Student: How can a small protein grip a surface that mixes greasy side chains, charges and exposed backbone, when every polar group it covers must give up water? The target is a DUF2442 domain-containing protein from Dyadobacter.

Target sequence: MLFQADDFEVEFEGMKVAIKVMNLAGRTVFQLTFPDGRKPLIISRSKVFDGHKVWMSIPEGRQSEAIPIGAKIVEHFQNTKSQ

The starting minibinder, 94 residues long: LRVIEYGGIVSMRVTEEEFVEEIVRRLREMLGLDEKYLRKVAEELLEEALKNPGVQAVRVEGENGEAITVFATYDKEDDVFSLVLIPDEDEDFN

Here is the predicted structure of the unmutated complex.
């Protein structure tokens, strides 16, 4: 089903980060847009071989943003799923 | 060349000269596919990453159903590519 109203915001470090849900090559990813002018970031949740799930930053090197913002994304979907 | 590996995920920064060979080497190791095919896939991804801003992606599937998604980003200022190779994930946020 084509559904286009899935953008939202999360709070991170005192700012509202805009989240756009995207599909790249068949994988769901999230584009983060920051009001402070830092470059947009794509993050993807991946399952590592020991069964744990991690958030990966794309491009590499922004894990300190990917992990906490990813947690808020999960929280967002859990809240909307409960309706 | 610096490579970070964690739990099946491979993350690296490569020059244009390293791009195709590193992808071919990694995907051959991970998926066991034909080198000539993987070279064509990597060359096309490089062309797209050079032509287009933002993240380029391709999904490569092995013969046993495993798959790797390759994300490529070109940093024009540093003349370097970020490659992130992620095993297929069946994650649903519904």
């Amino acid at each position: 089903m084509l559904f286009q109203a899935d953008d939202f915001e999360v709070e991170f470090e005192g700012m509202k980060v805009a989240i756009k849900v995207m599909n790249l090559a068949g994988r769901t990813v999230f584009q983060l847009t920051f009001p402070d002018g830092r470059k947009p970031l794509i993050i993807s949740r991946s399952k590592v071989f020991d069964g744990h799930k991690v958030w990966m930053s794309i491009p590499e090197g922004r894990q300190s943003e990917a992990i906490p913002i990813g947690a808020k994304i999960v929280e967002h979907f859990q809240n909307t799923k409960s309706q | 060349l610096r490579v970070i590996e964690y739990g099946g995920i491979v993350s690296m920064r490569v020059t244009e000269e390293e791009f195709v060979e590193e992808i071919v080497r990694r995907l051959r190791e991970m998926l066991g596919l034909d080198e000539k095919y993987l070279r064509k896939v990597a060359e096309e991804l490089l062309e797209e990453a050079l032509k287009n801003p933002g993240v380029q992606a391709v999904r490569v599937e092995g013969e046993n159903g495993e798959a790797i998604t390759v994300f490529a980003t070109y940093d024009k200022e540093d003349d370097v590519f970020s490659l992130v190779l992620i095993p297929d994930e069946d994650e649903d946020f519904n």

Tutor: It has to replace that water with suitable partners. All the structures and binding outcomes we discuss are computed, not measured. Each variant edits the best binder so far, called the reference.

Student: Would p.Tyr6Leu with p.Phe71Leu outcompete the starting design?

Tutor: No, it is predicted to lose. Binder Phe71, on a strand, lies against target Leu24, Arg27, Val29 and Ile58; leucine reaches only Ile58. Binder Leu6 settles against target Val54, apparently too little compensation.

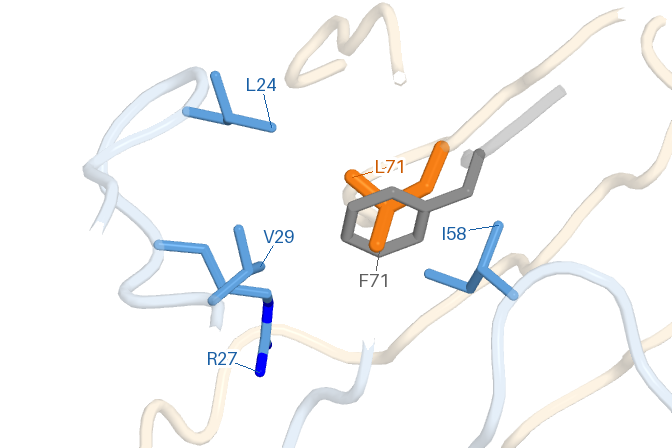
The edit p.Phe71Leu, old side chain gray and new orange, with target Leu24, Arg27, Val29 and Ile58 in blue. In every panel, a dashed line is a polar contact in that particular model; a bond that most other predictions lack is treated as absent in the text.

Student: Should p.Glu89Asp with p.Glu91Gln bind worse than the reference?

Tutor: No, it is predicted to bind better, and both edits stay. In the binder's tail, the shorter Asp89 turns a glancing contact into a salt bridge with target Arg27 and a hydrogen bond to the Lys47 backbone. Binder position 91 trades its salt bridge with target Lys53 for packing against Arg27 and Thr28 and a bond to the Thr28 backbone. Either edit could be anchoring the tail.

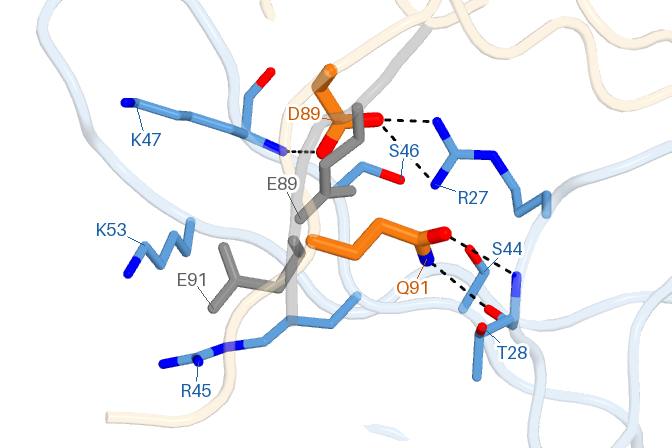
The edits p.Glu89Asp and p.Glu91Gln beside target Arg27, Thr28, Lys47 and Lys53.

Student: Is p.Val55Arg with p.Asn94His an improvement?

Tutor: No, a predicted step backward. Binder loop residue Val55 covers target Leu24, Ile42 and Ile58. Arginine bonds to target Gln31 but leaves Ile58, and its charge may suit this greasy patch poorly. Binder His94 adds a backbone bond to target Gln78, while binder Arg13 loses its bond to the target's Glu60 backbone.

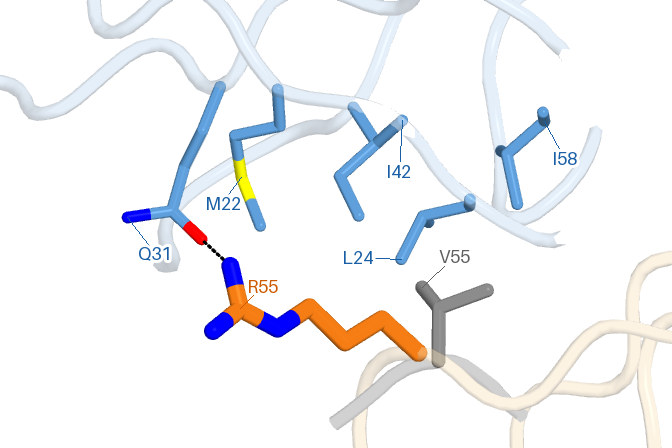
The edit p.Val55Arg among target Leu24, Gln31, Ile42 and Ile58.

Student: Would p.Ile4Arg with p.Asp75Asn outcompete the reference?

Tutor: Yes, the prediction says it would, so it becomes the reference. These binder strand positions previously grazed target Glu60 and Lys39, respectively, and neither new residue holds a lasting contact. The contacts don't explain the gain.

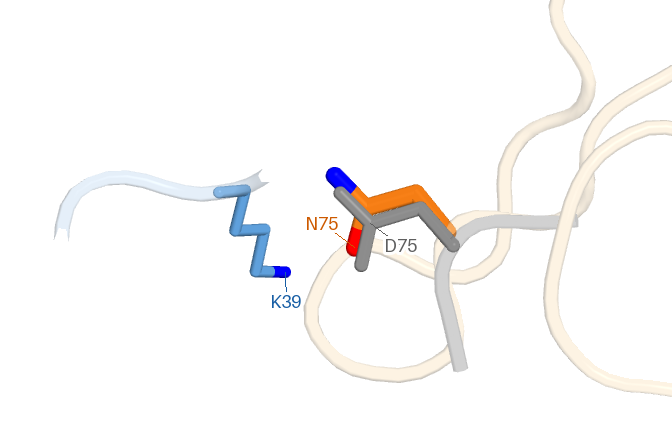
The edit p.Asp75Asn with target Lys39.

Student: Should we expect weaker binding from p.Arg13Lys with p.Asp89Ser?

Tutor: Yes, it is modelled as worse. Binder Ser89 keeps the bond to the target's Lys47 backbone but, being neutral, cannot form the Arg27 salt bridge. Binder Lys13 still pairs with target Glu60, without arginine's packing. Either loss could matter.

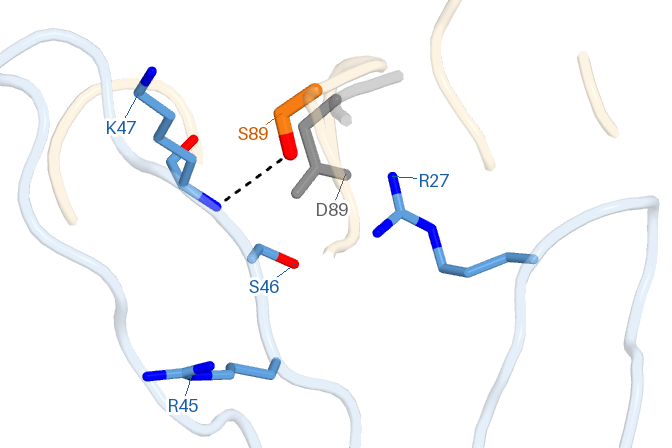
The edit p.Asp89Ser beside target Arg27 and Lys47.

Student: Do p.Gly7Ile, p.Val84Trp and p.Asp89Val together improve things?

Tutor: No, they are a large predicted step backward, with no reliable bound structure to interpret. In the reference, binder Gly7 bonds backbone to backbone with target Phe49, binder Val84 meets target Ile58, and binder Asp89 pairs with target Arg27. Added bulk or lost charge could disrupt these.

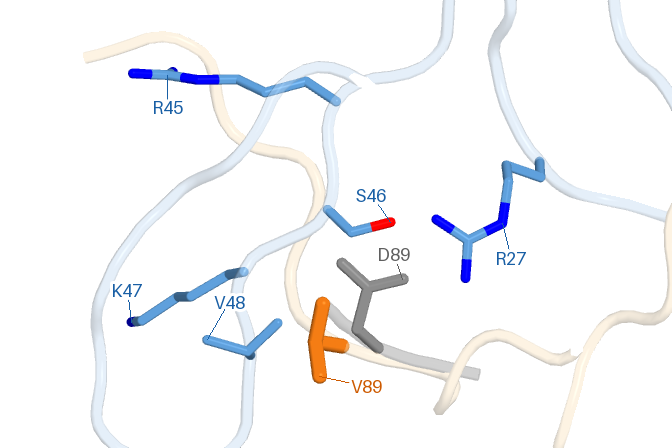
The edit p.Asp89Val with target Arg27, Ser46 and Lys47.

Student: Would p.Glu77Ile with p.Ile86Thr win against the reference?

Tutor: No, it is expected to lose. Binder loop position 77 gives up a salt bridge with target Lys39. Strand position 86 swaps packing against target Arg27 for a hydrogen bond to Ser46, and binder Asp89 loses both its salt bridge and its backbone partner. One new bond probably cannot repay that.

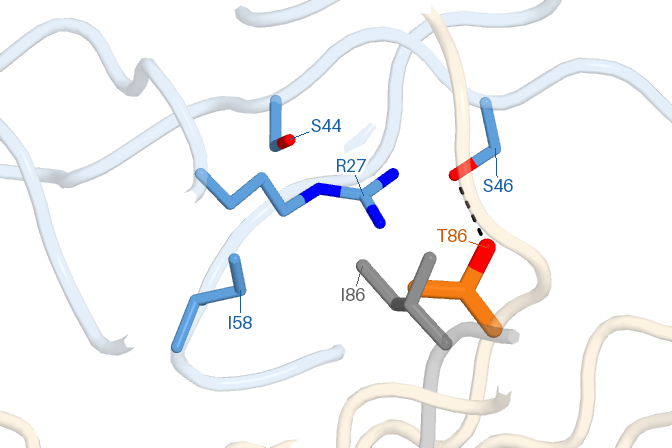
The edit p.Ile86Thr near target Arg27 and Ser46.

Student: Should the variant with p.Met12Ile, p.Asp92Leu and p.Phe93Tyr bind worse?

Tutor: Yes, predicted binding is worse. Binder Phe93 occupies a pocket of target Phe30, Arg45 and Trp55. In the variant, binder Leu92 takes that pocket, abandoning a backbone bond to target Arg45, and binder Tyr93 moves to target Thr28. Binder Gln91 loses its packing, so the rearranged tail may be the cost. Binder Ile12 makes no lasting contact.

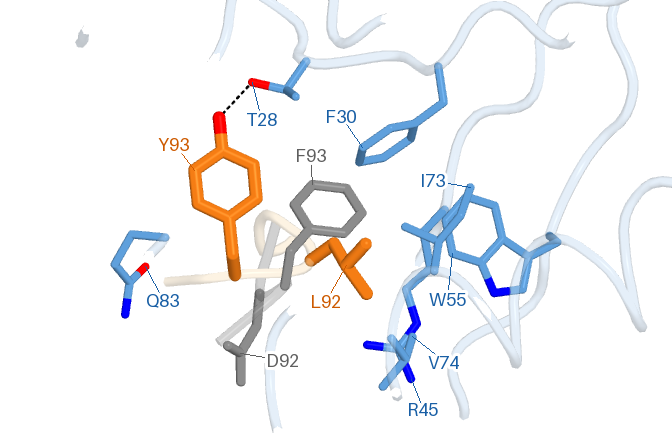
The edits p.Phe93Tyr and p.Asp92Leu with target Thr28, Phe30, Arg45 and Trp55.

Student: Is combining p.Gly7Glu, p.Asp90Asn and p.Asp92Asn an improvement?

Tutor: No, a computed setback. Binder Glu7 touches target Val48 but loses glycine's backbone bond with Phe49 and approaches target Asp50, where like charges probably repel. In the binder's tail, Asn90 still only brushes target Lys47, and Asn92 adds a backbone bond to target Lys53.

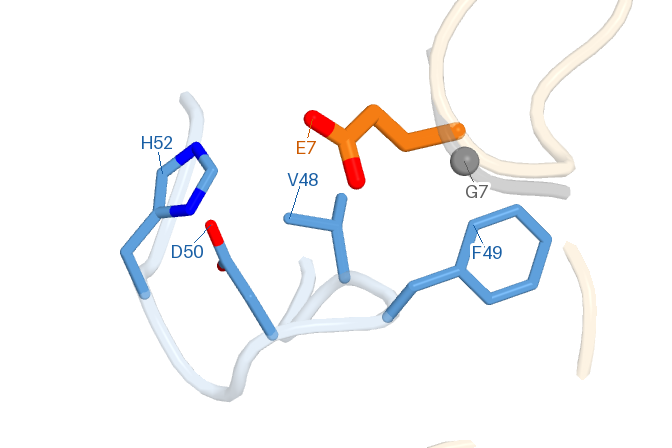
The edit p.Gly7Glu near target Val48, Phe49 and Asp50.

Student: Would p.Thr73Asn with p.Ile86Tyr outcompete the reference?

Tutor: No, it is predicted to lose badly. Binder Tyr86 keeps target Arg27 and adds Ser44, Ser46 and Met56, while binder Asn73 largely lets go of target Pro59. Losing threonine's packing or accommodating the ring may be costly, but the contacts hardly explain so large a drop.

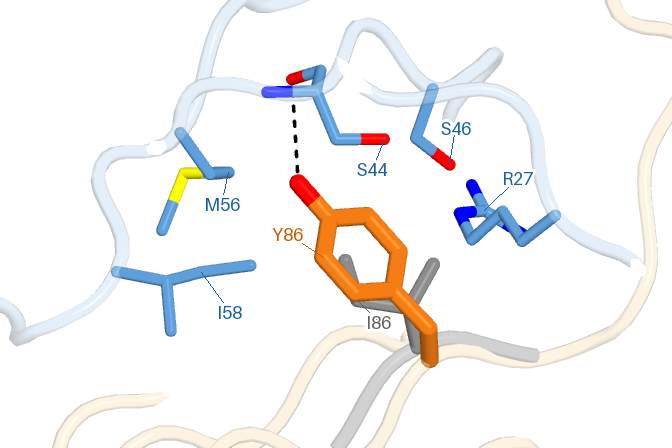
The edit p.Ile86Tyr among target Arg27, Ser44, Ser46 and Met56.

Student: Should p.Ile9Trp with p.Glu77Trp bind less well?

Tutor: Yes, far worse in the prediction. Binder strand residue Ile9 rests on target Val48 and Met56; tryptophan retains only Met56. Binder Trp77 forfeits the salt bridge to target Lys39, and binder Tyr6 loses its packing on target Met56 and bond to Gln63, perhaps crowded by the ring at position 9.

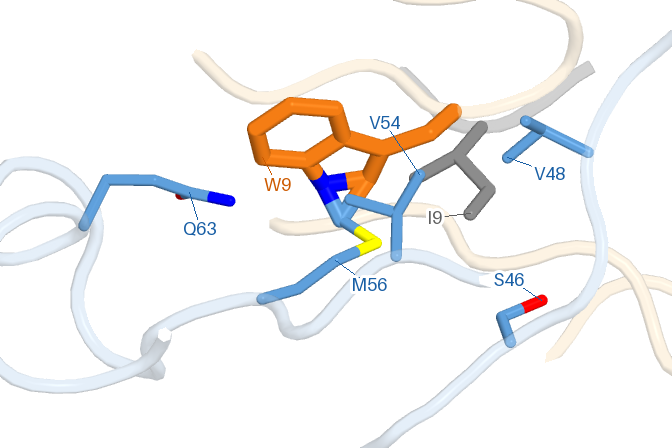
The edit p.Ile9Trp with target Val48, Met56 and Gln63.

Student: Are p.Ala57Leu, p.Ser82Glu and p.Asp90Pro a step forward?

Tutor: No, a long predicted step back, and the variant cannot be placed reliably. Binder Ser82 normally touches target Pro59 and bonds to the Glu60 backbone, so glutamate might be repelled. Binder Leu57 might crowd target Leu24, and proline might distort the tail, but these are conjectures.

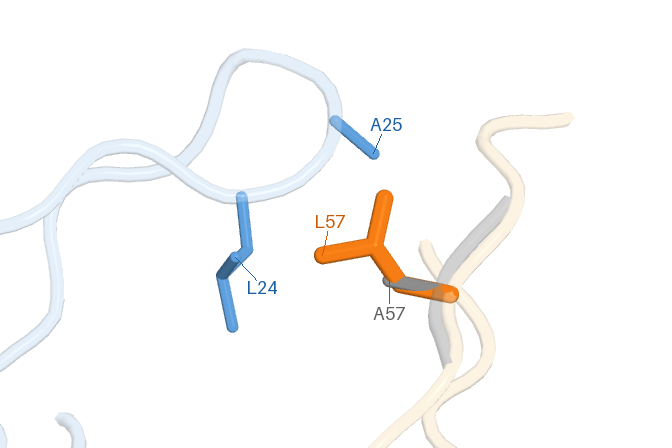
The edit p.Ala57Leu, laid onto the earlier design's pose, with target Leu24 and Ala25.

Student: Would p.Met12Trp, p.Glu77Asp and p.Ser82Val together beat the reference?

Tutor: No, they are expected to lose heavily. Binder Val82 keeps target Pro59 but lacks the hydroxyl to bond with the Glu60 backbone, and binder Arg13 loses its salt bridge there too. Binder Asp77 keeps the charge yet seems too short for target Lys39. Binder Trp12 finds no stable partner.

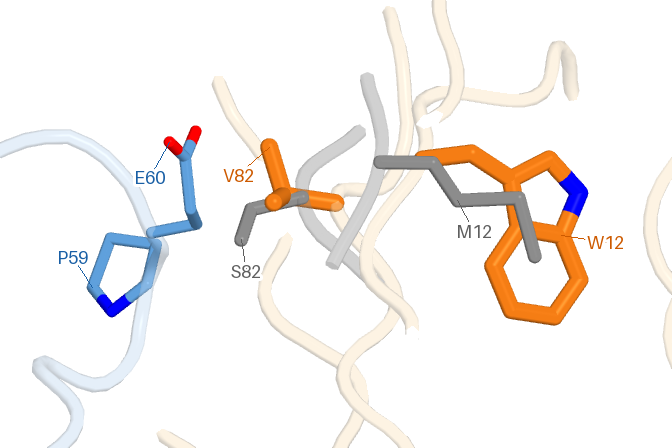
The edits p.Ser82Val and p.Met12Trp with target Pro59 and Glu60.

Student: Should p.Tyr6Phe with p.Phe93Trp bind worse?

Tutor: No, it is predicted to bind about the same, so the reference stays. Without the hydroxyl, binder Phe6 loses target Gln63 but keeps Met56. Binder Trp93 holds the pocket and extends to target helix residues Val74 and Phe77. The changes may cancel, or both may matter little.

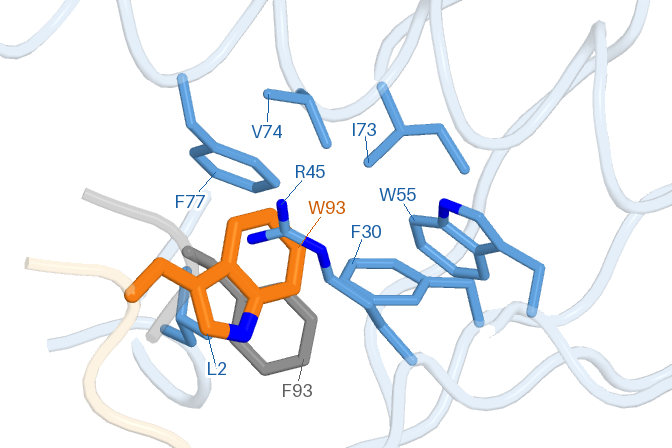
The edit p.Phe93Trp, with the old binder laid onto the new pose, among target Phe30, Trp55, Val74 and Phe77.

Student: Is p.Arg59Leu with p.Phe93Trp an improvement?

Tutor: No, a modelled step backward. Binder Trp93 again reaches target Val74, and binder position 59 skims target Ala25 before and after. Elsewhere, the links from binder Tyr6 to target Gln63 and from binder Glu77 to target Lys39 disappear, which may outweigh the extra packing.

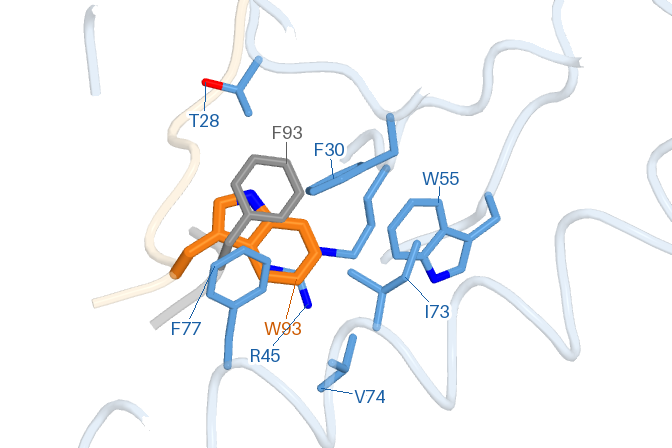
The edit p.Phe93Trp with target Phe30, Arg45, Trp55 and Val74.

Student: Would p.Tyr6Phe with p.Ile9Val outcompete the reference?

Tutor: Plausibly not; the predictions are evenly matched, and the reference stays. Binder Phe6 exchanges target Gln63 for Val54, and the smaller binder Val9 releases target Val48. Both still cover target Met56, which may be what counts here.

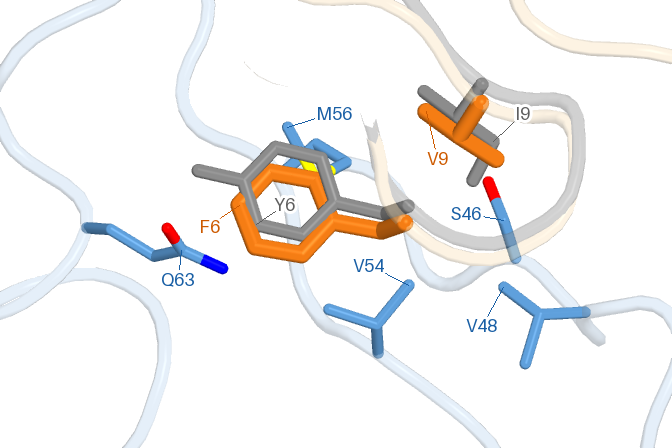
The edits p.Tyr6Phe and p.Ile9Val near target Val48, Val54, Met56 and Gln63.

Student: Should p.Ser11Ala, p.Asp78Glu and p.Phe93Leu together bind worse?

Tutor: No, they are predicted to bind better, and all are carried forward. Binder Leu93 keeps target Phe30 and Arg45 and exchanges Trp55 for Phe77, suggesting the pocket needs no aromatic ring. Binder Ala11, like serine, only grazes target Met56 and Glu60, and binder Glu78 has no steady partner. Still, no single edit can take the credit.

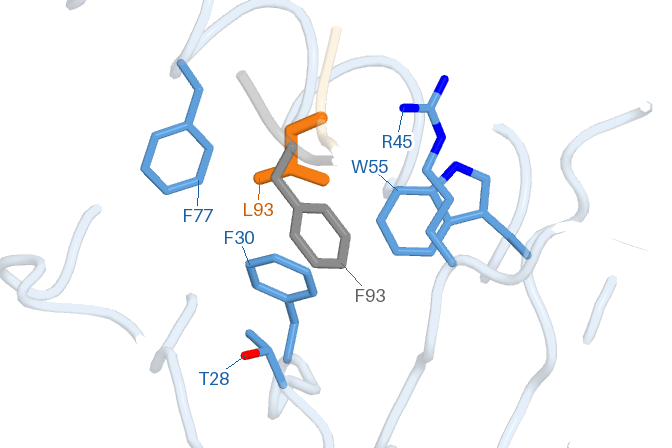
The edit p.Phe93Leu among target Phe30, Arg45, Trp55 and Phe77.

Student: Does combining p.Glu17Ser, p.Glu22Gln and p.Leu93Phe improve on that?

Tutor: No, it is predicted to be on par, and is not kept. Binder helix positions 17 and 22 make no lasting contact, and binder Phe93 returns from target Phe77 to Trp55. That cautions against crediting leucine alone for the previous gain.

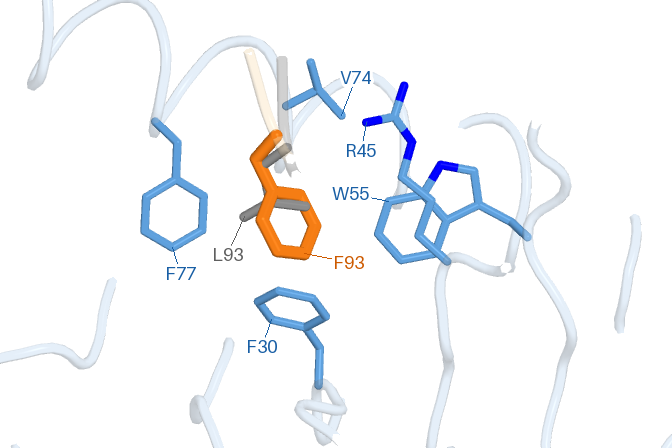
The edit p.Leu93Phe with target Phe30, Arg45, Trp55 and Phe77.

Student: Would p.Phe71Leu with p.Gln91Thr outcompete the reference?

Tutor: No, it is expected to lose. Binder Leu71 again retains only target Ile58, while the shorter binder Thr91 loses glutamine's packing and its bond to the target's Thr28 backbone. Both edits withdraw contact from target Arg27, a plausible cause.

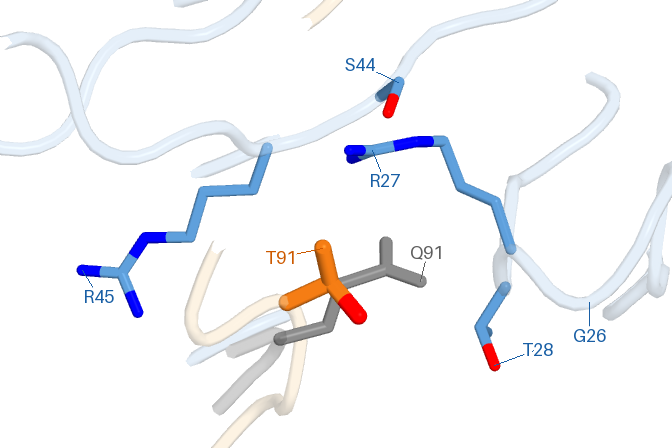
The edit p.Gln91Thr beside target Arg27, Thr28 and Arg45.

Student: Which design is best overall?

Tutor: The one carrying p.Ile4Arg, p.Ser11Ala, p.Asp75Asn, p.Asp78Glu, p.Glu89Asp, p.Glu91Gln and p.Phe93Leu. It is predicted to bind far better than the start, with a confidently modelled interface.

Its sequence: LRVREYGGIVAMRVTEEEFVEEIVRRLREMLGLDEKYLRKVAEELLEEALKNPGVQAVRVEGENGEAITVFATYNKEEDVFSLVLIPDDDQDLN

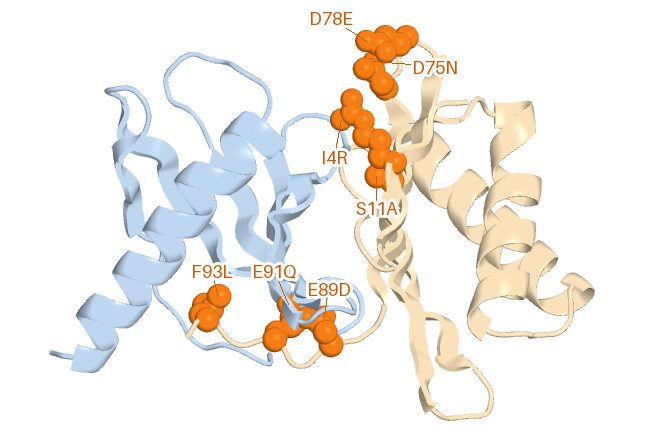
The whole final complex, target pale blue and binder pale orange, with side chains that differ from the start as orange spheres.

Student: What does this target want from a binder?

Tutor: The predictions favor a fitted hydrophobic center: binder Phe71, Val55 and Val84 over the patch around target Leu24 and Ile58, with an aromatic at binder position 6 and a modest aliphatic at 9 on target Met56. Binder Ile86 rests on target Arg27, and binder Thr73 on target Pro59.

Around that, they favor polar groups with the right reach: binder Asp89 and Gln91 at target Arg27 and nearby backbone, binder Glu77 at target Lys39, and binder Ser82 and Arg13 at target Glu60. Binder Gly7 pairs with the target's Phe49 backbone, and leucine or phenylalanine at binder position 93 fills the pocket by target Phe30.

Since the edits come in groups, the warnings are inferences. The predictions disfavor shrinking binder Phe71, putting charge on the greasy patch, placing acids beside target acids, removing salt bridges, and forcing large rings into binder positions 9, 84 or 86.